Tuning a nanobody against a Mesomycoplasma RimP domain

How does a binder grip a surface where greasy side chains and exposed backbone lie beside charged groups? It has to cover the first and hydrogen-bond to the second without stranding a charge away from water. That is the problem at this site on the ribosome maturation factor RimP N-terminal domain-containing protein from Mesomycoplasma.

Target sequence: MDLIEQLKNEFKQILSINFVQENGLNYLRIVTDYRSLKEVEKISIEISDFIDKIETNEKNFILEVLSRGQEFQND

Starting nanobody (VHH): QLQLVESGGGLVQAGGSLRLSCTASGSNYALGWFRQGPGKEREFVAVIFGGDGDTYYVDSVKGRFTISRDNAKNTLYLQMNSLKSEDTAVYYCAAGFGEYHVVFAYWGKGTRVTVSS

Predicted complex (target, then binder):
Amino acid sequence: MDLIEQLKNEFKQILSINFVQENGLNYLRIVTDYRSLKEVEKISIEISDFIDKIETNEKNFILEVLSRGQEFQND
Amino acid sequence: QLQLVESGGGLVQAGGSLRLSCTASGSNYALGWFRQGPGKEREFVAVIFGGDGDTYYVDSVKGRFTISRDNAKNTLYLQMNSLKSEDTAVYYCAAGFGEYHVVFAYWGKGTRVTVSS
């Protein structure tokens, strides 16, 4: 029903998922438990396809999918 | 296999205008422009969403740049007016999946824009 809940139910590798507004743009930022950029690229397409198939009121956002390692490497 | 080919870059004086073009097959893609200045990371410039055609811009170009598409020609445009030296960059056409969202997955090779003072 809620987009975030539907994504969490479909994709178990999601560690966190939030809408973030930056510089006038709306992002759906997803951190995954995947270990490689190749896996992240593949799941990004799968998530995008899933969003297109479901009914949602959320629109006009950039889907941003990250690995967990990327969020910690700046420390 | 989607191919994105940019053109229209060049040298232009500050205050001038330039129009970039990008040939992109398929009318259902969200299309956008990114740029990478010297020594900088690639940054978002503008997007046109595939589902409703709404456009969004990074704040630094609002009112100066206009993104548009011609679906009959499979062509994306970026009209750049009132150019500043900070707009100097390689400009990349990008295409992505999604109807009312976008994940950018395809990138052109870029076209160079140099704005002289």

Every structure and binding effect here comes from computational prediction, and none is measured. Numbering runs sequentially along each chain, without an antibody scheme.

At the start, the backbone of binder Tyr100 and Val102 hydrogen-bonds to that of target Asn60, Phe61 and Leu63. Binder His101 lies between that stretch and a target helix, while binder Phe49, Asp52, Asp54 and Tyr56 gather around the target loop containing Asn60. Each candidate is made from the incumbent, the best design so far, and compared with it. Edits always refer to the binder.

(1) The likely effect of G98L with V103S is that predicted binding gets weaker. Binder Gly98 only grazes target Ser48 and Asp52, and binder Val103 rests against target Leu63. The candidate cannot be placed reliably on the target. Crowding by leucine or loss of valine's nonpolar contact could be responsible, and neither edit is kept.

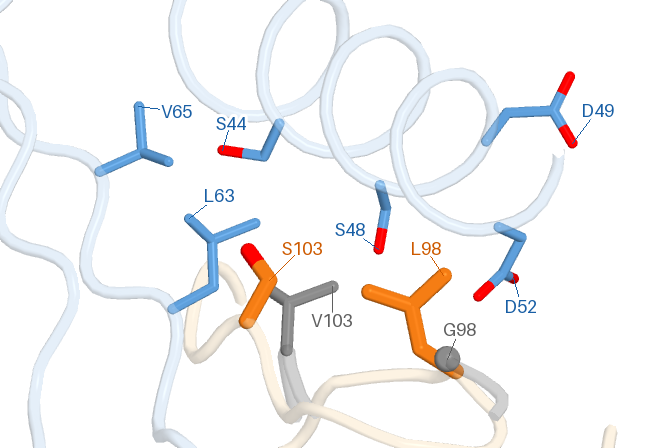
G98L and V103S near target Ser48, Asp52 and Leu63, with old side chains gray, new ones orange and target residues blue. Dashes in these pictures mark polar contacts in a single prediction; the text follows the consensus of the predictions, so the two can differ.

(2) Let's talk about F49L. It is predicted to hurt binding. The binder's phenylalanine lies against target loop residues Asn60 and Phe61, and with leucine no dependable binding geometry emerges. Leucine is also hydrophobic, so the ring's size or flat face probably matters. Phe49 stays.

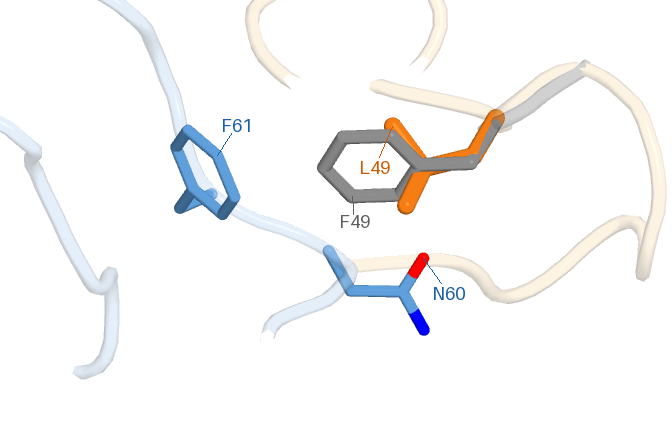
F49L overlaid on the incumbent's pose, beside target Asn60 and Phe61.

(3) Applied to the incumbent, F49L with H101N is expected to disfavor binding. Binder His101 hydrogen-bonds to target Ser48 and nestles against it, Ile51, Phe61 and Leu63. The new arrangement is uncertain, and the pair is dropped. Since F49L is already unfavorable alone, this says little about asparagine.

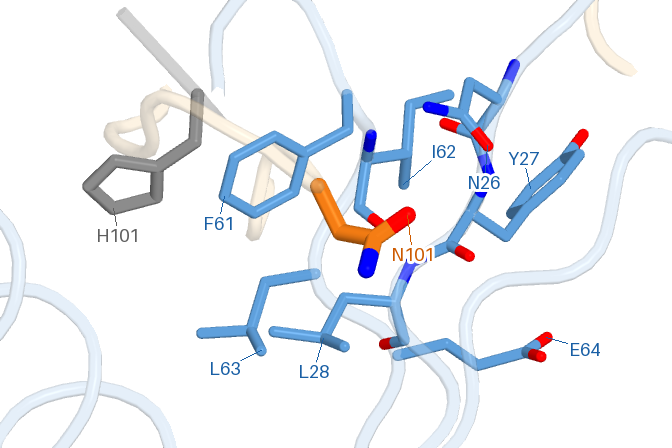
H101N overlaid on the incumbent's pose, with target Phe61, Ile62 and Leu63.

(4) The likely effect of H101L is that modelled binding gets weaker. Leucine could suit target Ile51, Phe61 and Leu63, but its side chain cannot replace histidine's hydrogen bond to target Ser48. That explanation is an inference, because the candidate has no trustworthy bound structure.

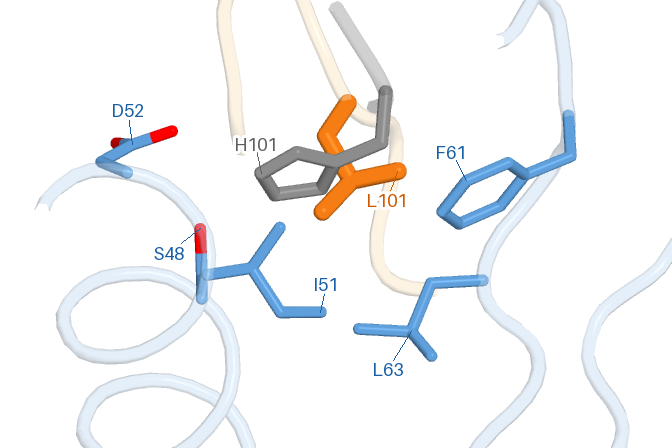
H101L among target Ser48, Ile51, Phe61 and Leu63.

(5) Consider H101W. It hurts predicted binding. Tryptophan retains an aromatic ring and a hydrogen-bond donor, but may be too large for the space between the target's helix and strand. Its contacts cannot be assigned with confidence, and binder His101 stays.

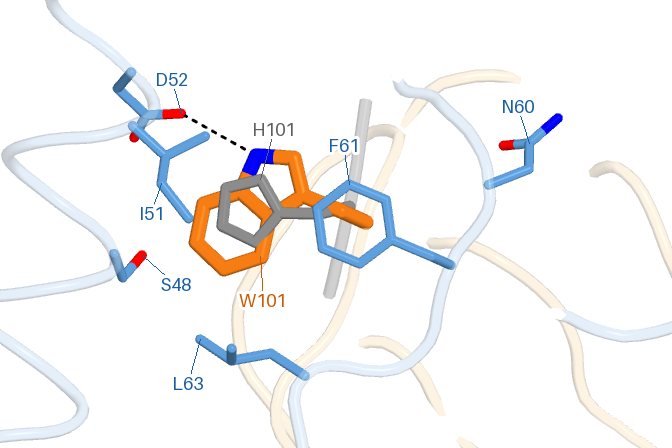
H101W among target Ser48, Ile51, Asp52, Phe61 and Leu63.

(6) Applied together, F49N and D52K disfavor modelled binding. Binder Asp52 forms a salt bridge with target Lys59 and a hydrogen bond with target Asn60. Lysine would reverse that charge, while asparagine removes the binder ring lying on the same loop. Either could explain why no convincing complex forms, and both are discarded.

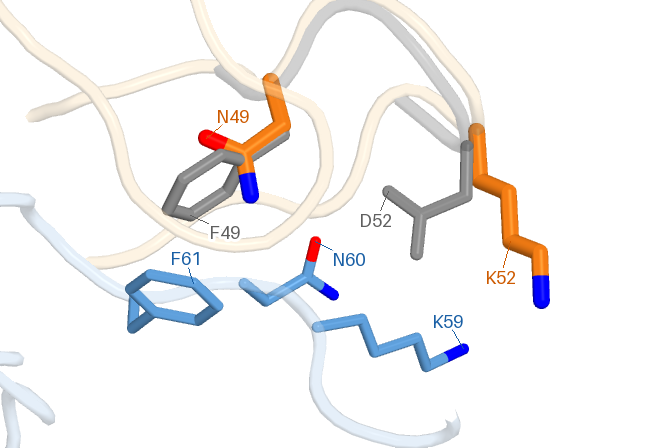
F49N and D52K overlaid on the incumbent's pose, near target Lys59, Asn60 and Phe61.

(7) The predicted effect of F97W with V102I is that binding gets neither stronger nor weaker. Tryptophan keeps phenylalanine's contact with target Ile45 and adds packing and a hydrogen bond at target Ser48. Isoleucine preserves valine's backbone bonds and contact with target Ile62, and binder Tyr56 gains a hydrogen bond to target Asn60. Extra contacts need not bring a net gain, and the starting design remains the incumbent.

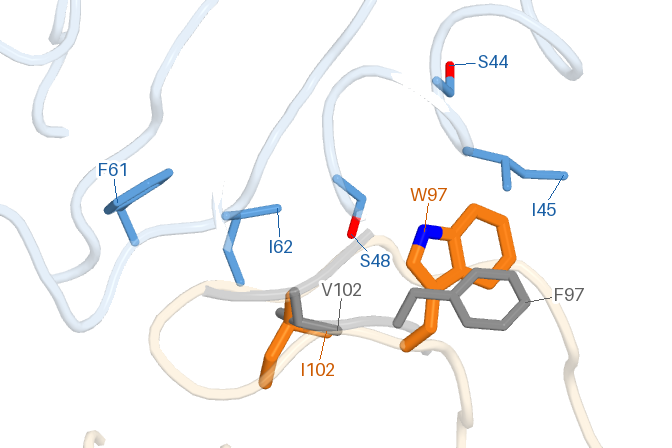
F97W and V102I with target Ile45, Ser48, Phe61 and Ile62.

(8) Let's talk about A105L. It is predicted to help binding greatly. Alanine makes no lasting contact, whereas leucine reaches Ile45 on the target helix. The longer side chain probably shields more hydrophobic surface from water, without adding a polar group that needs a partner. This candidate becomes the incumbent.

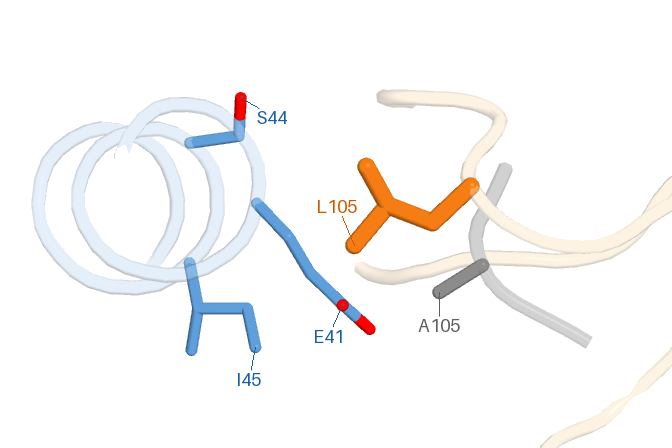
A105L beside target Glu41, Ser44 and Ile45.

(9) Applied to the incumbent, D54H with G98Q strongly disfavors predicted binding. Binder Asp54 hydrogen-bonds to target Asn60, and binder Gly98 sits close to the target helix. With both replaced, the binder's placement is unresolved. A lost bond and a crowded helix are both plausible causes, and the pair is set aside.

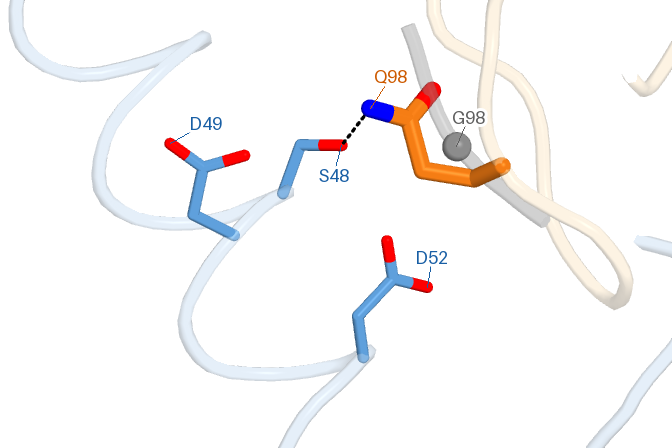
G98Q near target Ser48, Asp49 and Asp52.

(10) The expected effect of F97R is that binding gets stronger. Arginine keeps the contact with target Ile45 and adds a salt bridge to target Asp49. Its hydrocarbon stem and positive tip seem well matched to these neighbors, one helical turn apart. Elsewhere, binder Tyr106 settles against target Glu41, while binder Phe49 loses a contact with target Leu25. F97R joins A105L in the incumbent.

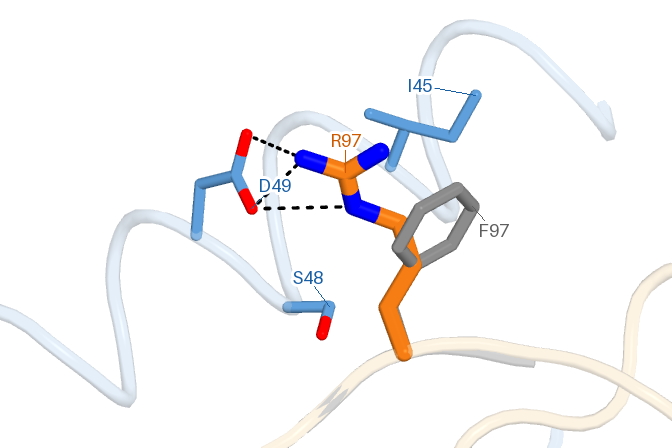
F97R beside target Ile45, Ser48 and Asp49.

(11) Now take V102A. It is expected to hurt binding. The backbone bonds to target Phe61 and Leu63 survive, so the local contacts do not explain the result. Binder Tyr106 does lose its hydrogen bond and packing with target Glu41, which suggests that valine's branched side chain helps shape the binding loop. Valine stays.

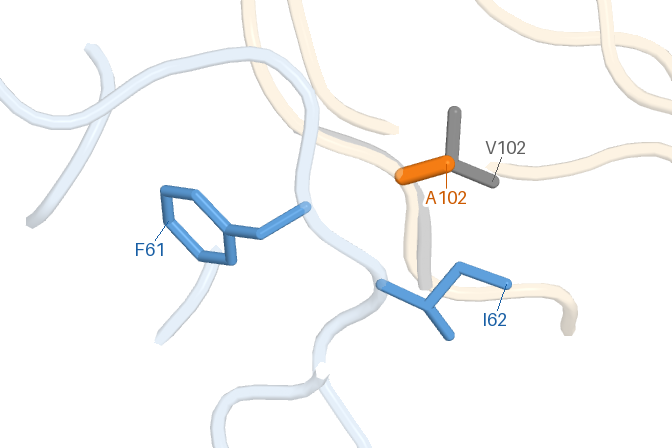
V102A beside target Phe61 and Ile62.

(12) Applied to the incumbent, D52G with Y106H is about neutral for computed binding. Glycine gives up the aspartate's hydrogen bond to target Asn60, and histidine only brushes target Glu41, where tyrosine both packs and bonds. New packing of binder Phe49 on target Ile62 and binder Asp54 on target Asn60 may compensate. Neither edit is carried forward.

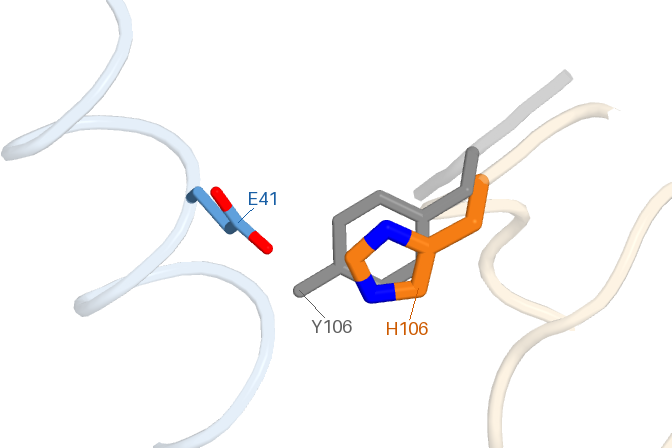
Y106H beside target Glu41.

(13) The likely effect of Y106P is that predicted binding gets much weaker. Contact with target Glu41 disappears, and the disturbance spreads: binder Phe49 leaves target Asn60 and Phe61 for Leu25, and binder Asp54 loses its bond to target Asn60. Binder Tyr56 and Asp59 pick up target Gly24 and Asn23, respectively. Because the histidine candidate holds level with little Glu41 contact, proline's restricted backbone is the likelier culprit.

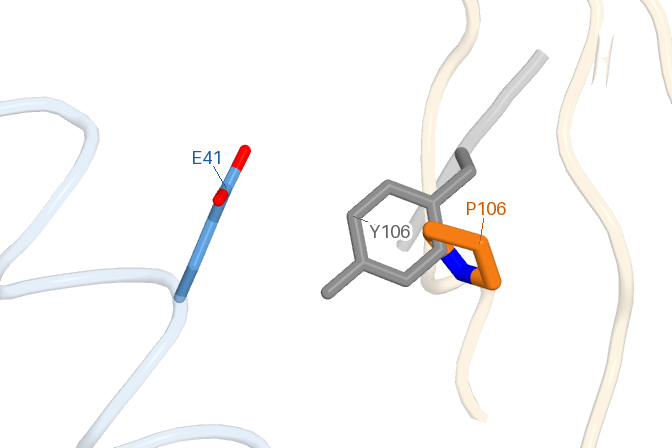
Y106P with target Glu41.

(14) Let's talk about G98R. It is predicted to hurt binding severely. Arginine might seem a good partner for target Asp49 and Asp52, yet the candidate finds no reliable bound position. Glycine already skims target Ser48 and Asp52, so there may be no room for a long side chain, however suitable its charge.

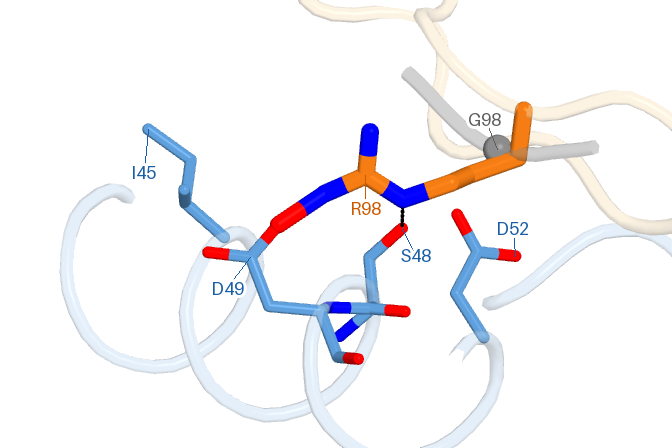
G98R near target Ile45, Ser48, Asp49 and Asp52.

(15) Applied to the incumbent, V103H disfavors predicted binding. Histidine keeps valine's contact with target Leu63, touches target Ser44 and Ser48, and hydrogen-bonds to Ser44. However, binder His101 loses its packing against target Leu63, as does binder Tyr106 against target Glu41. The larger ring appears to gain contacts at its neighbors' expense, and it is not kept.

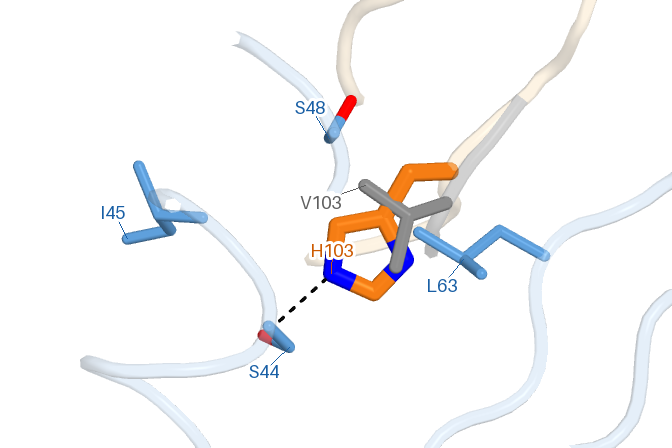
V103H among target Ser44, Ile45, Ser48 and Leu63.

(16) The predicted effect of G50R with D54N is that binding gets stronger. Binder position 50 has no persistent target contact before or after, and asparagine keeps aspartate's hydrogen bond to target Asn60, so the contacts leave the gain unexplained. Both edits make the binder more positive, which may suit this acidic target, but neither can be credited alone. Both enter the incumbent.

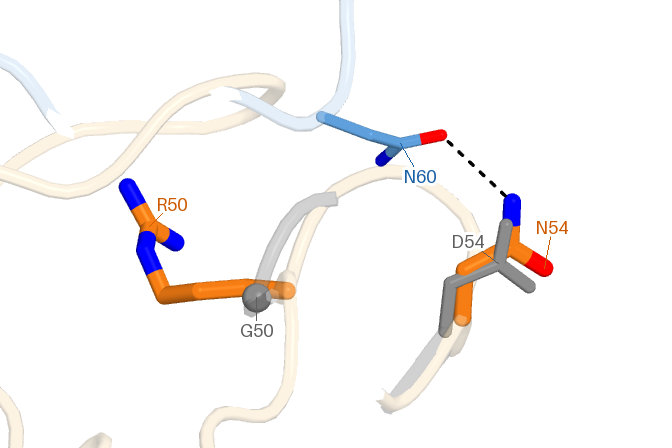
G50R and D54N with target Asn60.

(17) Consider G98D. It hurts modelled binding badly. Aspartate finds no stable partner where glycine skirts the helix. Binder Glu99 loses its backbone hydrogen bond to target Asp52, and binder Asn54 its bond to target Asn60. New contacts from binder Phe49 to target Leu25 and binder Asp59 to target Asn23 suggest a shifted fit. Charge repulsion may contribute, but arginine also fares poorly, pointing to glycine's size or flexibility.

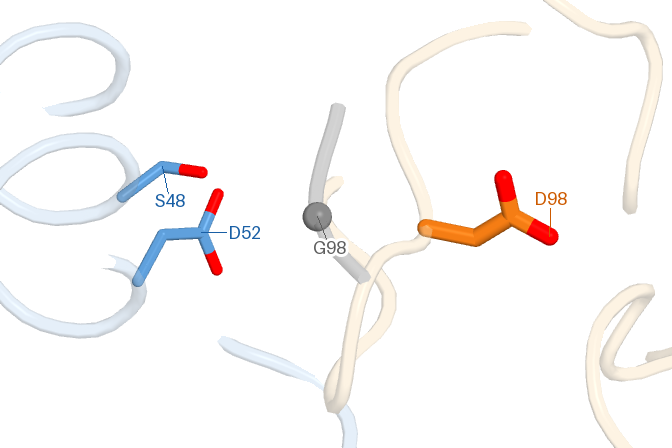
G98D beside target Ser48 and Asp52.

(18) Applied to the incumbent, H101D is expected to disfavor binding. Aspartate still touches target Ile51 and Phe61, but loses the contacts with Ser48 and Leu63 and brings a negative charge near target Asp52. Taken with leucine and tryptophan, this suggests that the position needs histidine's combination of shape and hydrogen bonding.

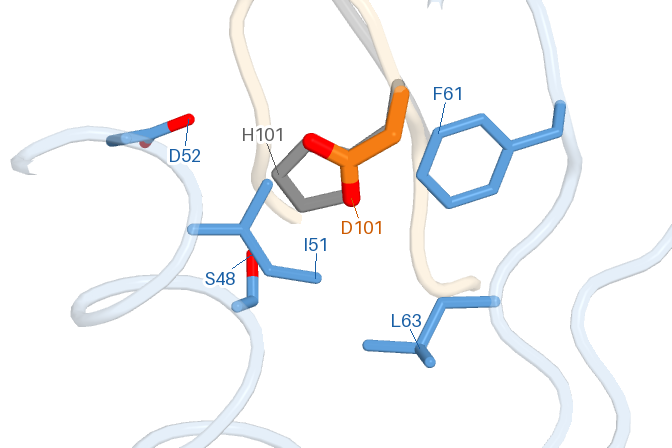
H101D among target Ser48, Ile51, Asp52, Phe61 and Leu63.

(19) The likely effect of Y56F is that computed binding stays about the same. Either ring lies against target Leu25 and Asn60, so tyrosine's hydroxyl appears to add little in this setting. The incumbent keeps Tyr56.

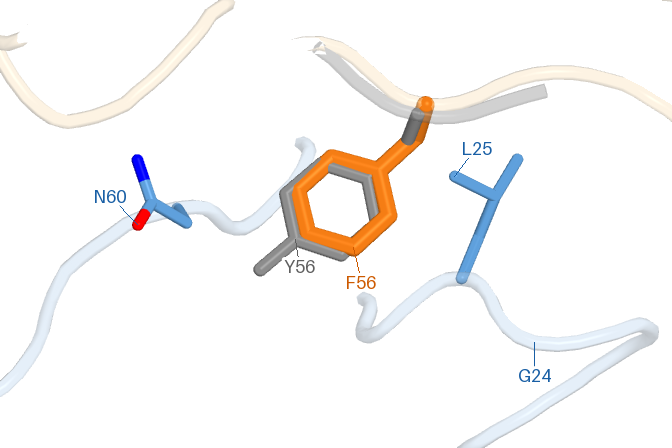
Y56F near target Gly24, Leu25 and Asn60.

The best design overall is candidate 16, which carries G50R, D54N, F97R and A105L. Its predicted binding is far better than that of the starting design, and its interface is modelled with confidence.

Final sequence: QLQLVESGGGLVQAGGSLRLSCTASGSNYALGWFRQGPGKEREFVAVIFRGDGNTYYVDSVKGRFTISRDNAKNTLYLQMNSLKSEDTAVYYCAAGRGEYHVVFLYWGKGTRVTVSS

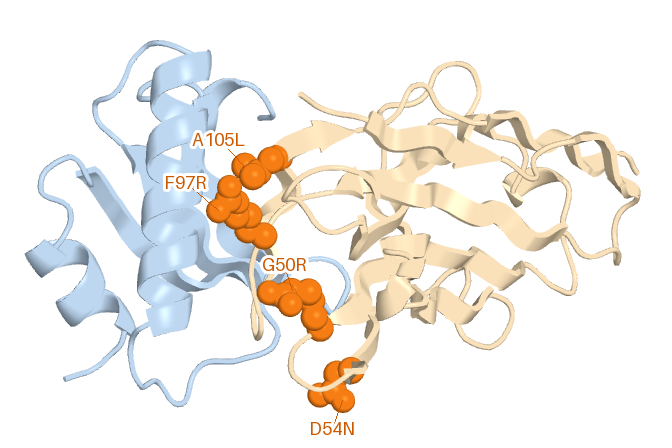
The final complex, with the target pale blue, the binder pale orange and side chains that differ from the start as orange spheres.

What does this target want from a binder? The predictions favor a loop that pairs its backbone with target Asn60, Phe61 and Leu63 through binder Tyr100 and Val102. Within that loop, they favor glycine at 98, histidine at 101 to join target Ser48 to its hydrophobic neighbors, a branched nonpolar residue at 102 and compact valine at 103. Along the target helix, the preferred binder residues are leucine at 105, covering target Ile45, and arginine at 97, spanning target Ile45 and Asp49.

Around target Asn60, the predictions favor phenylalanine at binder position 49 and the pairing of binder Arg50 with Asn54, while either tyrosine or phenylalanine serves at 56. They argue against adding a bulky or charged side chain at 98, replacing His101, trimming Val102 or putting proline at 106. A new contact is most promising when it leaves the fit of the central loop intact.